The starting design is a 93-residue helical minibinder that lays its fourth helix across a GyrI-like domain-containing protein from Propionibacteriales. All structures and binding outcomes here are computed predictions, with no experimental measurement behind them.

Target sequence: MPEPPMIVVTDVMRRRLREQPALRSRGLWDPSNPNSGAAAALGEVSAEVRRQSLIQAGTVYICVGEPTNDGLIPGEAVIPVDRPAQSTEDVEAVMLPATEAVSALYRDDIHLTAGKAVVQRLREYADREQLSLDGEPRWIYHTSPEWNLEPDDHLIEVVWPIR

Starting design: SLVEPIKSQLRKLKSKSKNPKVKKGLEIALEVIDEFFDDDDDDYDDEEEDEIMIKVAVRAADKMKPYVSSSSANFFLSLLFSLFDFFRRFRRR

At one end of helix 4, the binder's S72, F75 and F76 gather around target W147. In the middle, binder S78 and S82 hydrogen bond with target H142, and farther along, binder F86 rests on the target's strands near M13 and L105. The other helices add peripheral contacts. Each variant is made from the best design so far, called the parent sequence, and compared with it. Changes always refer to binder residues.

The first variant, L77→R with F81→L, is a poorer predicted binder. Arginine trades leucine's packing against target Q56 for a hydrogen bond to its backbone. The smaller L81 only grazes target A57, where phenylalanine covered A57 and G58, and helix 3 loses its hold on the same loop. Thinner nonpolar coverage is a plausible cause.

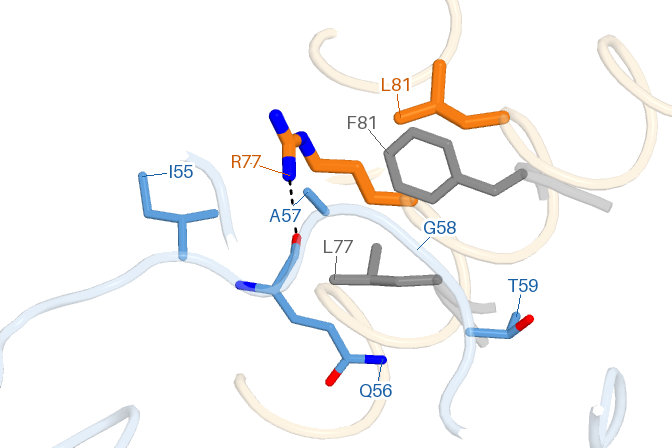
L77→R and F81→L beside target Q56, A57 and G58, with old side chains in gray, new ones in orange and target residues in blue. In every panel, a dashed line is a polar contact in that particular model; the text counts only contacts that most of the models share.

Pairing F76→N with F86→A reduces predicted binding sharply. In the parent sequence, F76 leans on target W147 and F86 spreads over the target patch around M13 and L105. The variant cannot be placed reliably, perhaps because it gives up hydrophobic surface at both ends of the helix.

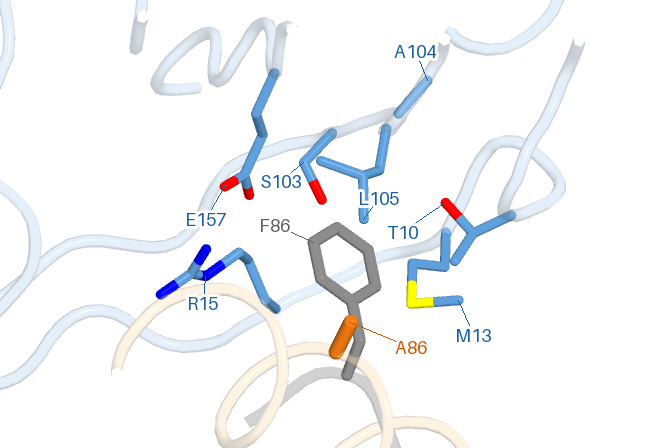
F86→A facing target M13, S103, L105 and E157.

L13→I with F76→A is expected to hurt. Isoleucine reshapes a side chain that sat against target T143 and L155, while alanine removes the ring that met target W147. Lost packing is a reasonable guess, but the modelled placement is too uncertain to confirm it.

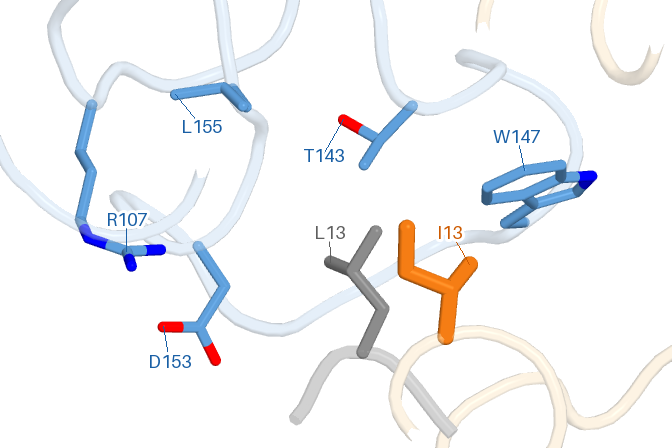
L13→I near target T143, W147 and L155.

L13→R and D85→S together are predicted to diminish binding greatly. One puts a charge where leucine touched target L155, and the other removes the carboxylate that paired with target R15. Either could be costly, and no dependable pose is available to tell them apart.

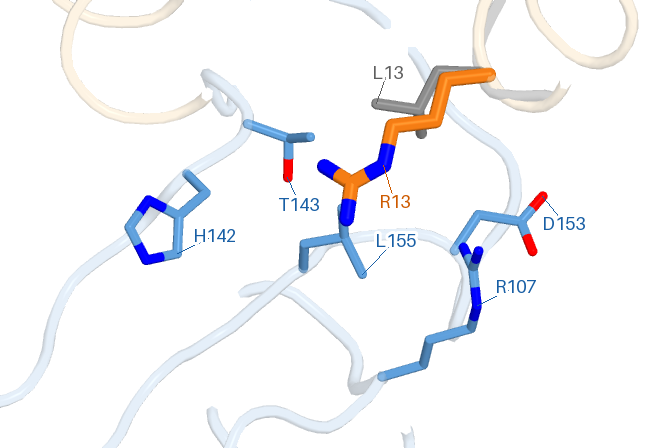
L13→R, laid onto the parent's pose, near target R107, T143 and L155.

With K16→N and F76→Q, predicted binding is much reduced. Asparagine cannot keep lysine's salt bridge to target D153, and glutamine offers target W147 a polar amide in place of a hydrophobic ring. These are inferences from the old contacts, since the variant's position is unresolved.

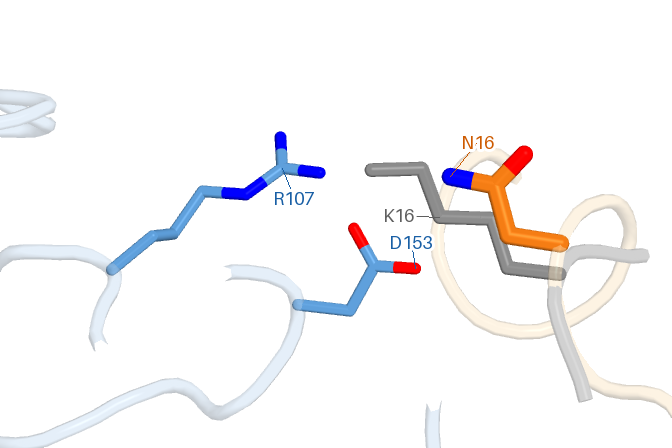
K16→N beside target R107 and D153.

Combining F75→M with F86→Y improves predicted binding, and this variant becomes the parent sequence. Tyrosine keeps most of phenylalanine's packing and adds hydrogen bonds to target S103 and E157, suiting a nonpolar patch with a polar rim. The flexible methionine stays against target Y141, T143 and S144, leaves L42 and W147, and picks up H142. Binder S17 and K18 also gain hydrogen bonds to the target backbone at W147 and N148. Neither change can be credited alone.

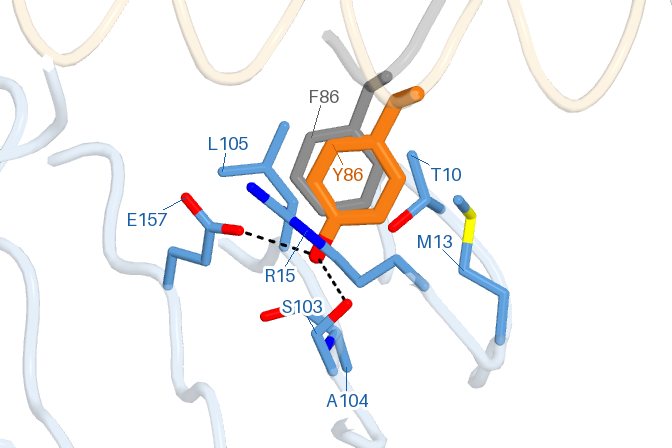
F86→Y among target M13, S103, L105 and E157.

S78→N with L79→Q is expected to help, and both changes are carried forward. The longer asparagine retains serine's hydrogen bonds to target Q56 and the V60 backbone, reaches the Y141 backbone too, and adds packing on V60 and I140. Glutamine gives up leucine's contact with target L155 but gains a hydrogen bond to the H142 backbone. Amides both donate and accept hydrogen bonds, which may suit this accessible stretch of main chain. The binder shifts, bringing its I54 onto target D82 and releasing the contacts its S17 and K18 had just gained.

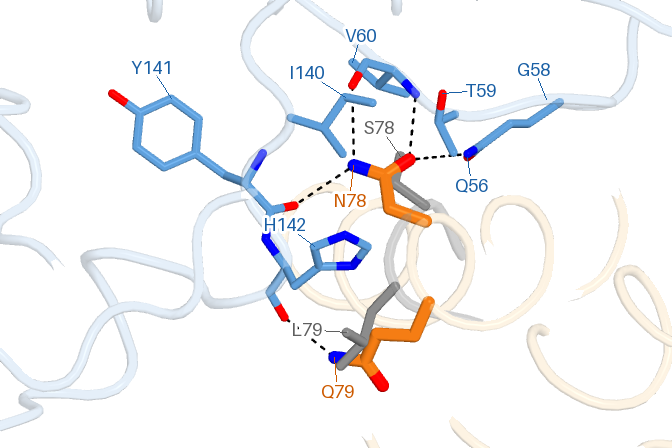
S78→N and L79→Q alongside target Q56, V60, Y141 and H142.

On this new parent sequence, V22→L with D85→T gives a far poorer predicted binder. V22 sat against target W147, while D85 only brushed target R15, R16 and R18. Leucine might crowd the tryptophan, and threonine removes a negative charge near the arginines, but there is no trustworthy pose to test either idea.

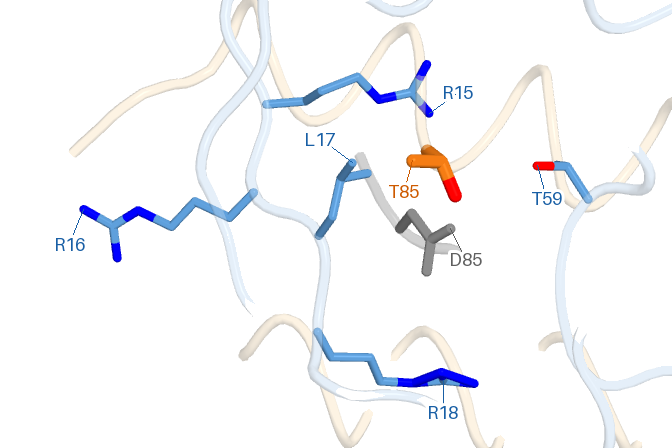
D85→T, laid onto the parent's pose, near target R15, R16 and R18.

L2→I with L13→V is expected to hurt badly. Position 2 loses target M13, and position 13 moves from target L149 and D153 to W147 as the binder shifts. Binder Q79 exchanges its side-chain bond to the target H142 backbone for one at S144, and binder I54 leaves target D82. Both replacements are β-branched and may sit less well in helix 1.

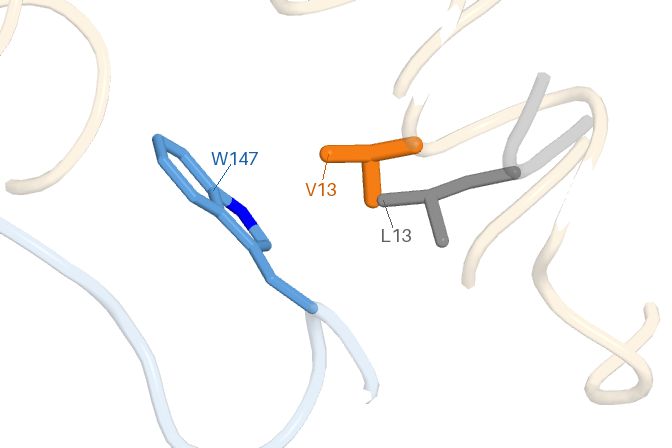
L13→V beside target W147, with the old binder laid onto the new pose.

For L2→V with S72→E, predicted binding is essentially unchanged, and the parent sequence stays. Neither new residue holds a steady contact, so packing on target M13 and hydrogen bonds to target E146 and W147 disappear. In the shifted pose, binder N74 gains a hydrogen bond to target S46. The old contacts at positions 2 and 72 appear dispensable, or at least replaceable.

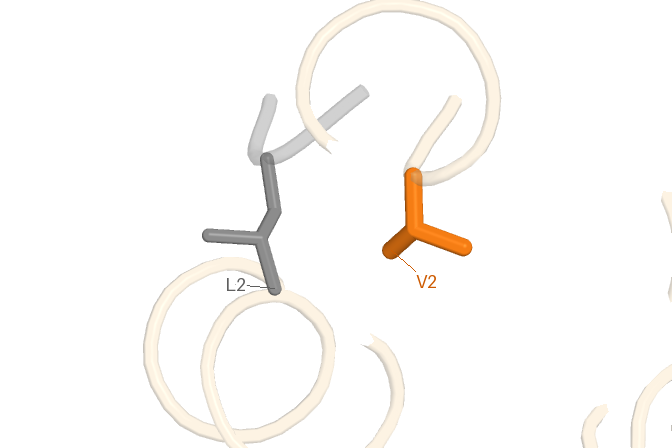
L2→V, with the old binder laid onto the new pose and no target residue close enough to draw.

S72→K with R93→Q is predicted to diminish binding substantially. Lysine loses serine's bonds to target E146 and W147 without finding a stable partner, while Q93 reaches target M13, a contact arginine lacked. The pose moves, parting binder L77 from target Q56 and placing binder R89 near target R15. Repulsion between those arginines may contribute.

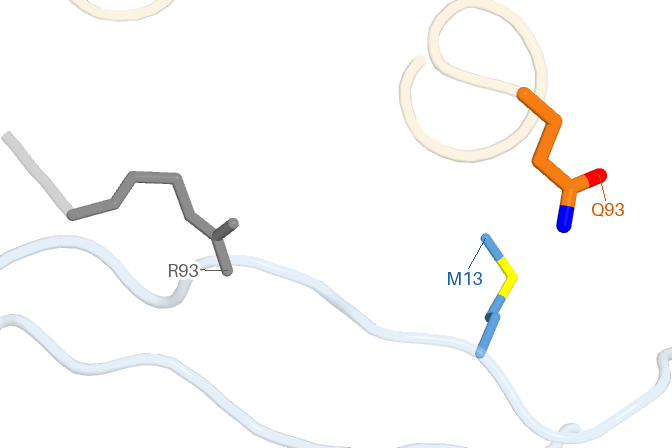
R93→Q beside target M13, with the old binder laid onto the new pose.

The variant carrying I6→M and F76→W is a much poorer predicted binder. I6 only skimmed target L105, whereas F76 lay against target W147. A tryptophan may be too bulky there, although the placement is uncertain and the methionine could also be responsible.

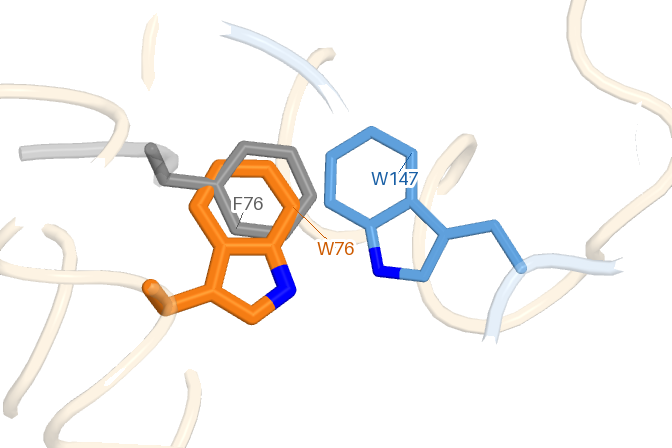
F76→W, laid onto the parent's pose, next to target W147.

L77→I with Y86→F reduces predicted binding steeply and leaves no reliable pose. Isoleucine puts a β-branch in the helix where leucine met target Q56, and phenylalanine removes the hydroxyl introduced earlier. In this parent sequence Y86 simply packs against target M13, so the contacts do not support blaming lost hydrogen bonds.

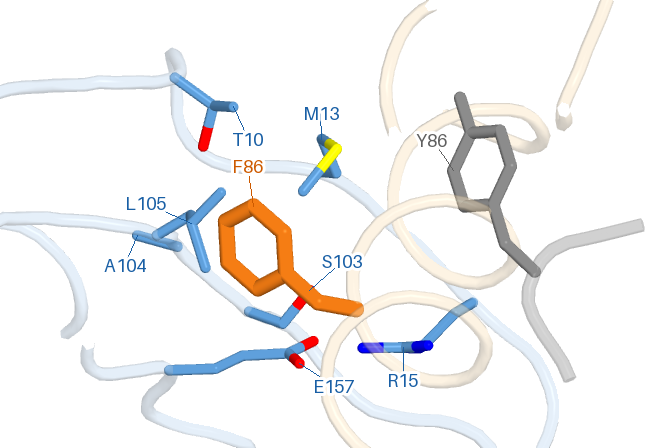
Y86→F, laid onto the parent's pose, near target M13, S103, L105 and E157.

S69→Y with L77→I is expected to hurt severely. A large ring replaces the loop serine that hydrogen bonded to target E146, and the binder again has no well-defined position. Its recurrence makes I77 suspect beside target Q56, though it is never tested alone.

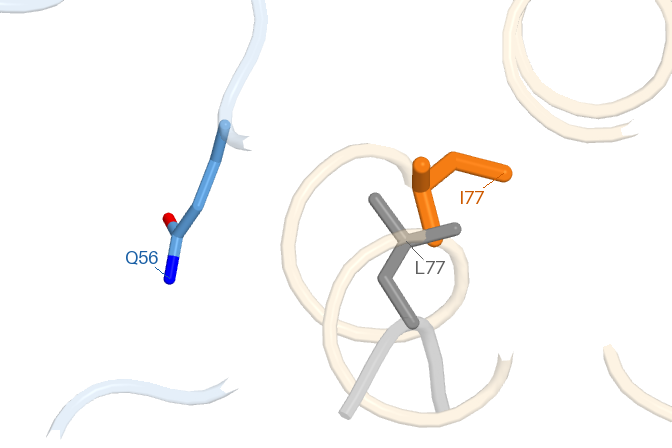
L77→I next to target Q56.

With K16→Q and I54→W, predicted binding is greatly reduced. Glutamine loses the salt bridge to target D153, and tryptophan fails to keep isoleucine's packing on target A57 and D82. As the binder moves, its V58, L77 and N78 lose contacts with target I55 and Q56, suggesting that the grip on this loop matters.

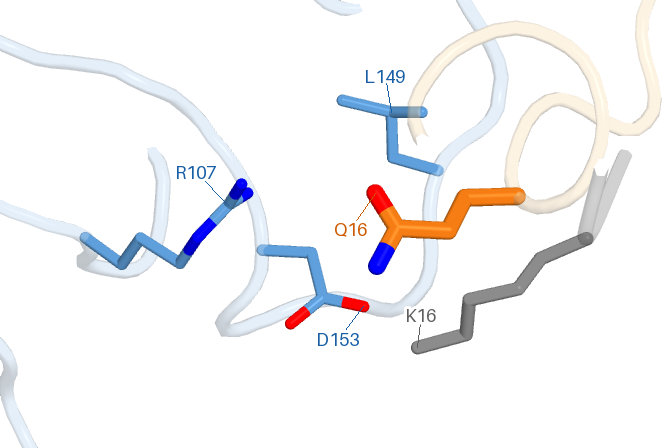
K16→Q near target R107, L149 and D153.

L2→T with S71→A makes a far poorer predicted binder. Threonine loses target M13, and alanine gives up serine's faint contact with target S144 and E146. The shift also costs binder I54 its contact with target D82, and binder Q79 its side-chain bond to the target H142 backbone. The M13 and H142 losses were tolerated in the L2→V variant, so the contacts do not fully explain the drop.

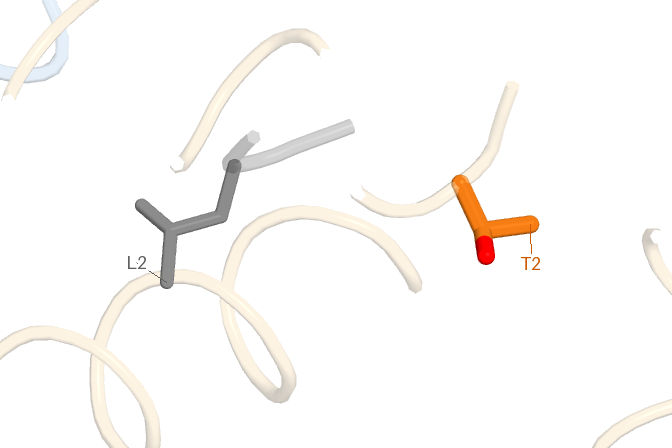
L2→T, with the old binder laid onto the new pose and no target residue within drawing range.

S72→K with F76→L is predicted to boost binding greatly, and both changes are kept. Lysine now replaces serine's hydrogen bonds with a salt bridge to target E146. Leucine maintains the packing on target W147, and in the shifted pose binder L13 also packs against that ring while binder Q79 hydrogen bonds to it. Since K72 fared badly alongside Q93, the smaller leucine may permit a fit in which lysine reaches its partner. That earlier variant also gained these L13 and Q79 contacts, so they are not sufficient in themselves.

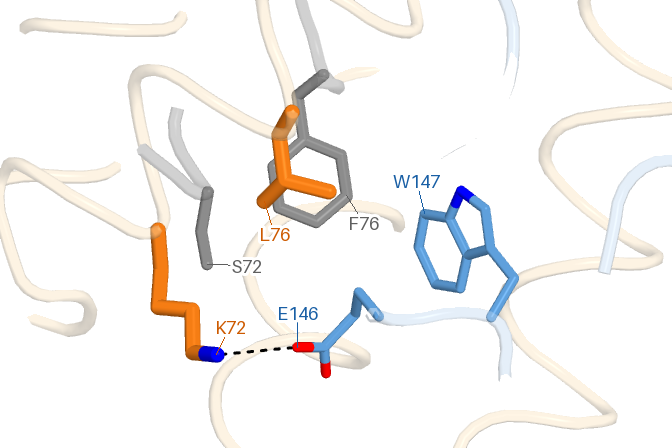
S72→K and F76→L beside target E146 and W147, with the old binder laid onto the new pose.

This variant is the best overall, a far better predicted binder than the start, with a confidently modelled interface. It carries S72→K, F75→M, F76→L, S78→N, L79→Q and F86→Y, all in helix 4.

Final design: SLVEPIKSQLRKLKSKSKNPKVKKGLEIALEVIDEFFDDDDDDYDDEEEDEIMIKVAVRAADKMKPYVSSSKANMLLNQLFSLFDYFRRFRRR

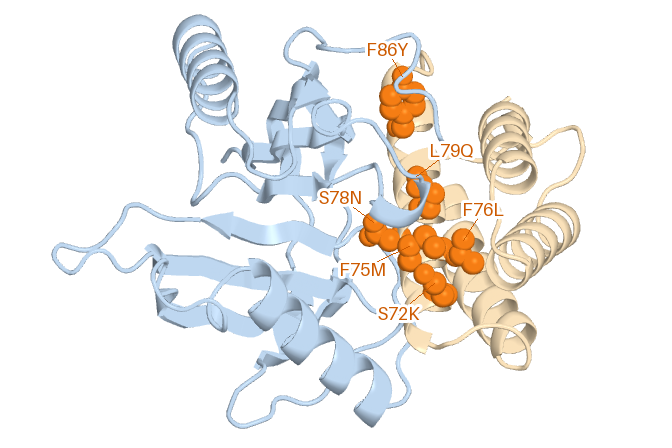
The whole final complex, with the target in pale blue, the binder in pale orange and side chains that differ from the start as orange spheres.

The predictions favor a helix that matches successive regions of the target, though paired changes leave each individual preference an inference. Around target W147, they favor hydrophobic side chains of moderate size, supplied by binder L13, V22, M75 and L76, with binder K72 placed to pair with target E146. In the middle, they favor amides at binder positions 78 and 79 that bond to the target backbone at V60 and H142. Nearby, binder F81 covers target A57 and G58, binder V58 meets target I55, and binder I54 meets target D82. At the far end, binder Y86 and F90 bring aromatic surface to target L105, while binder D85 and R89 form salt bridges with target R15 and E157 respectively.

The predictions disfavor variants with a polar, tiny or oversized residue at binder position 76, and those that replace binder L13 or L77 or remove the charge of binder K16 or D85. Even conservative swaps to β-branched residues deserve caution in these helices, and because the pose moves so readily, a change is best judged together with its neighbors.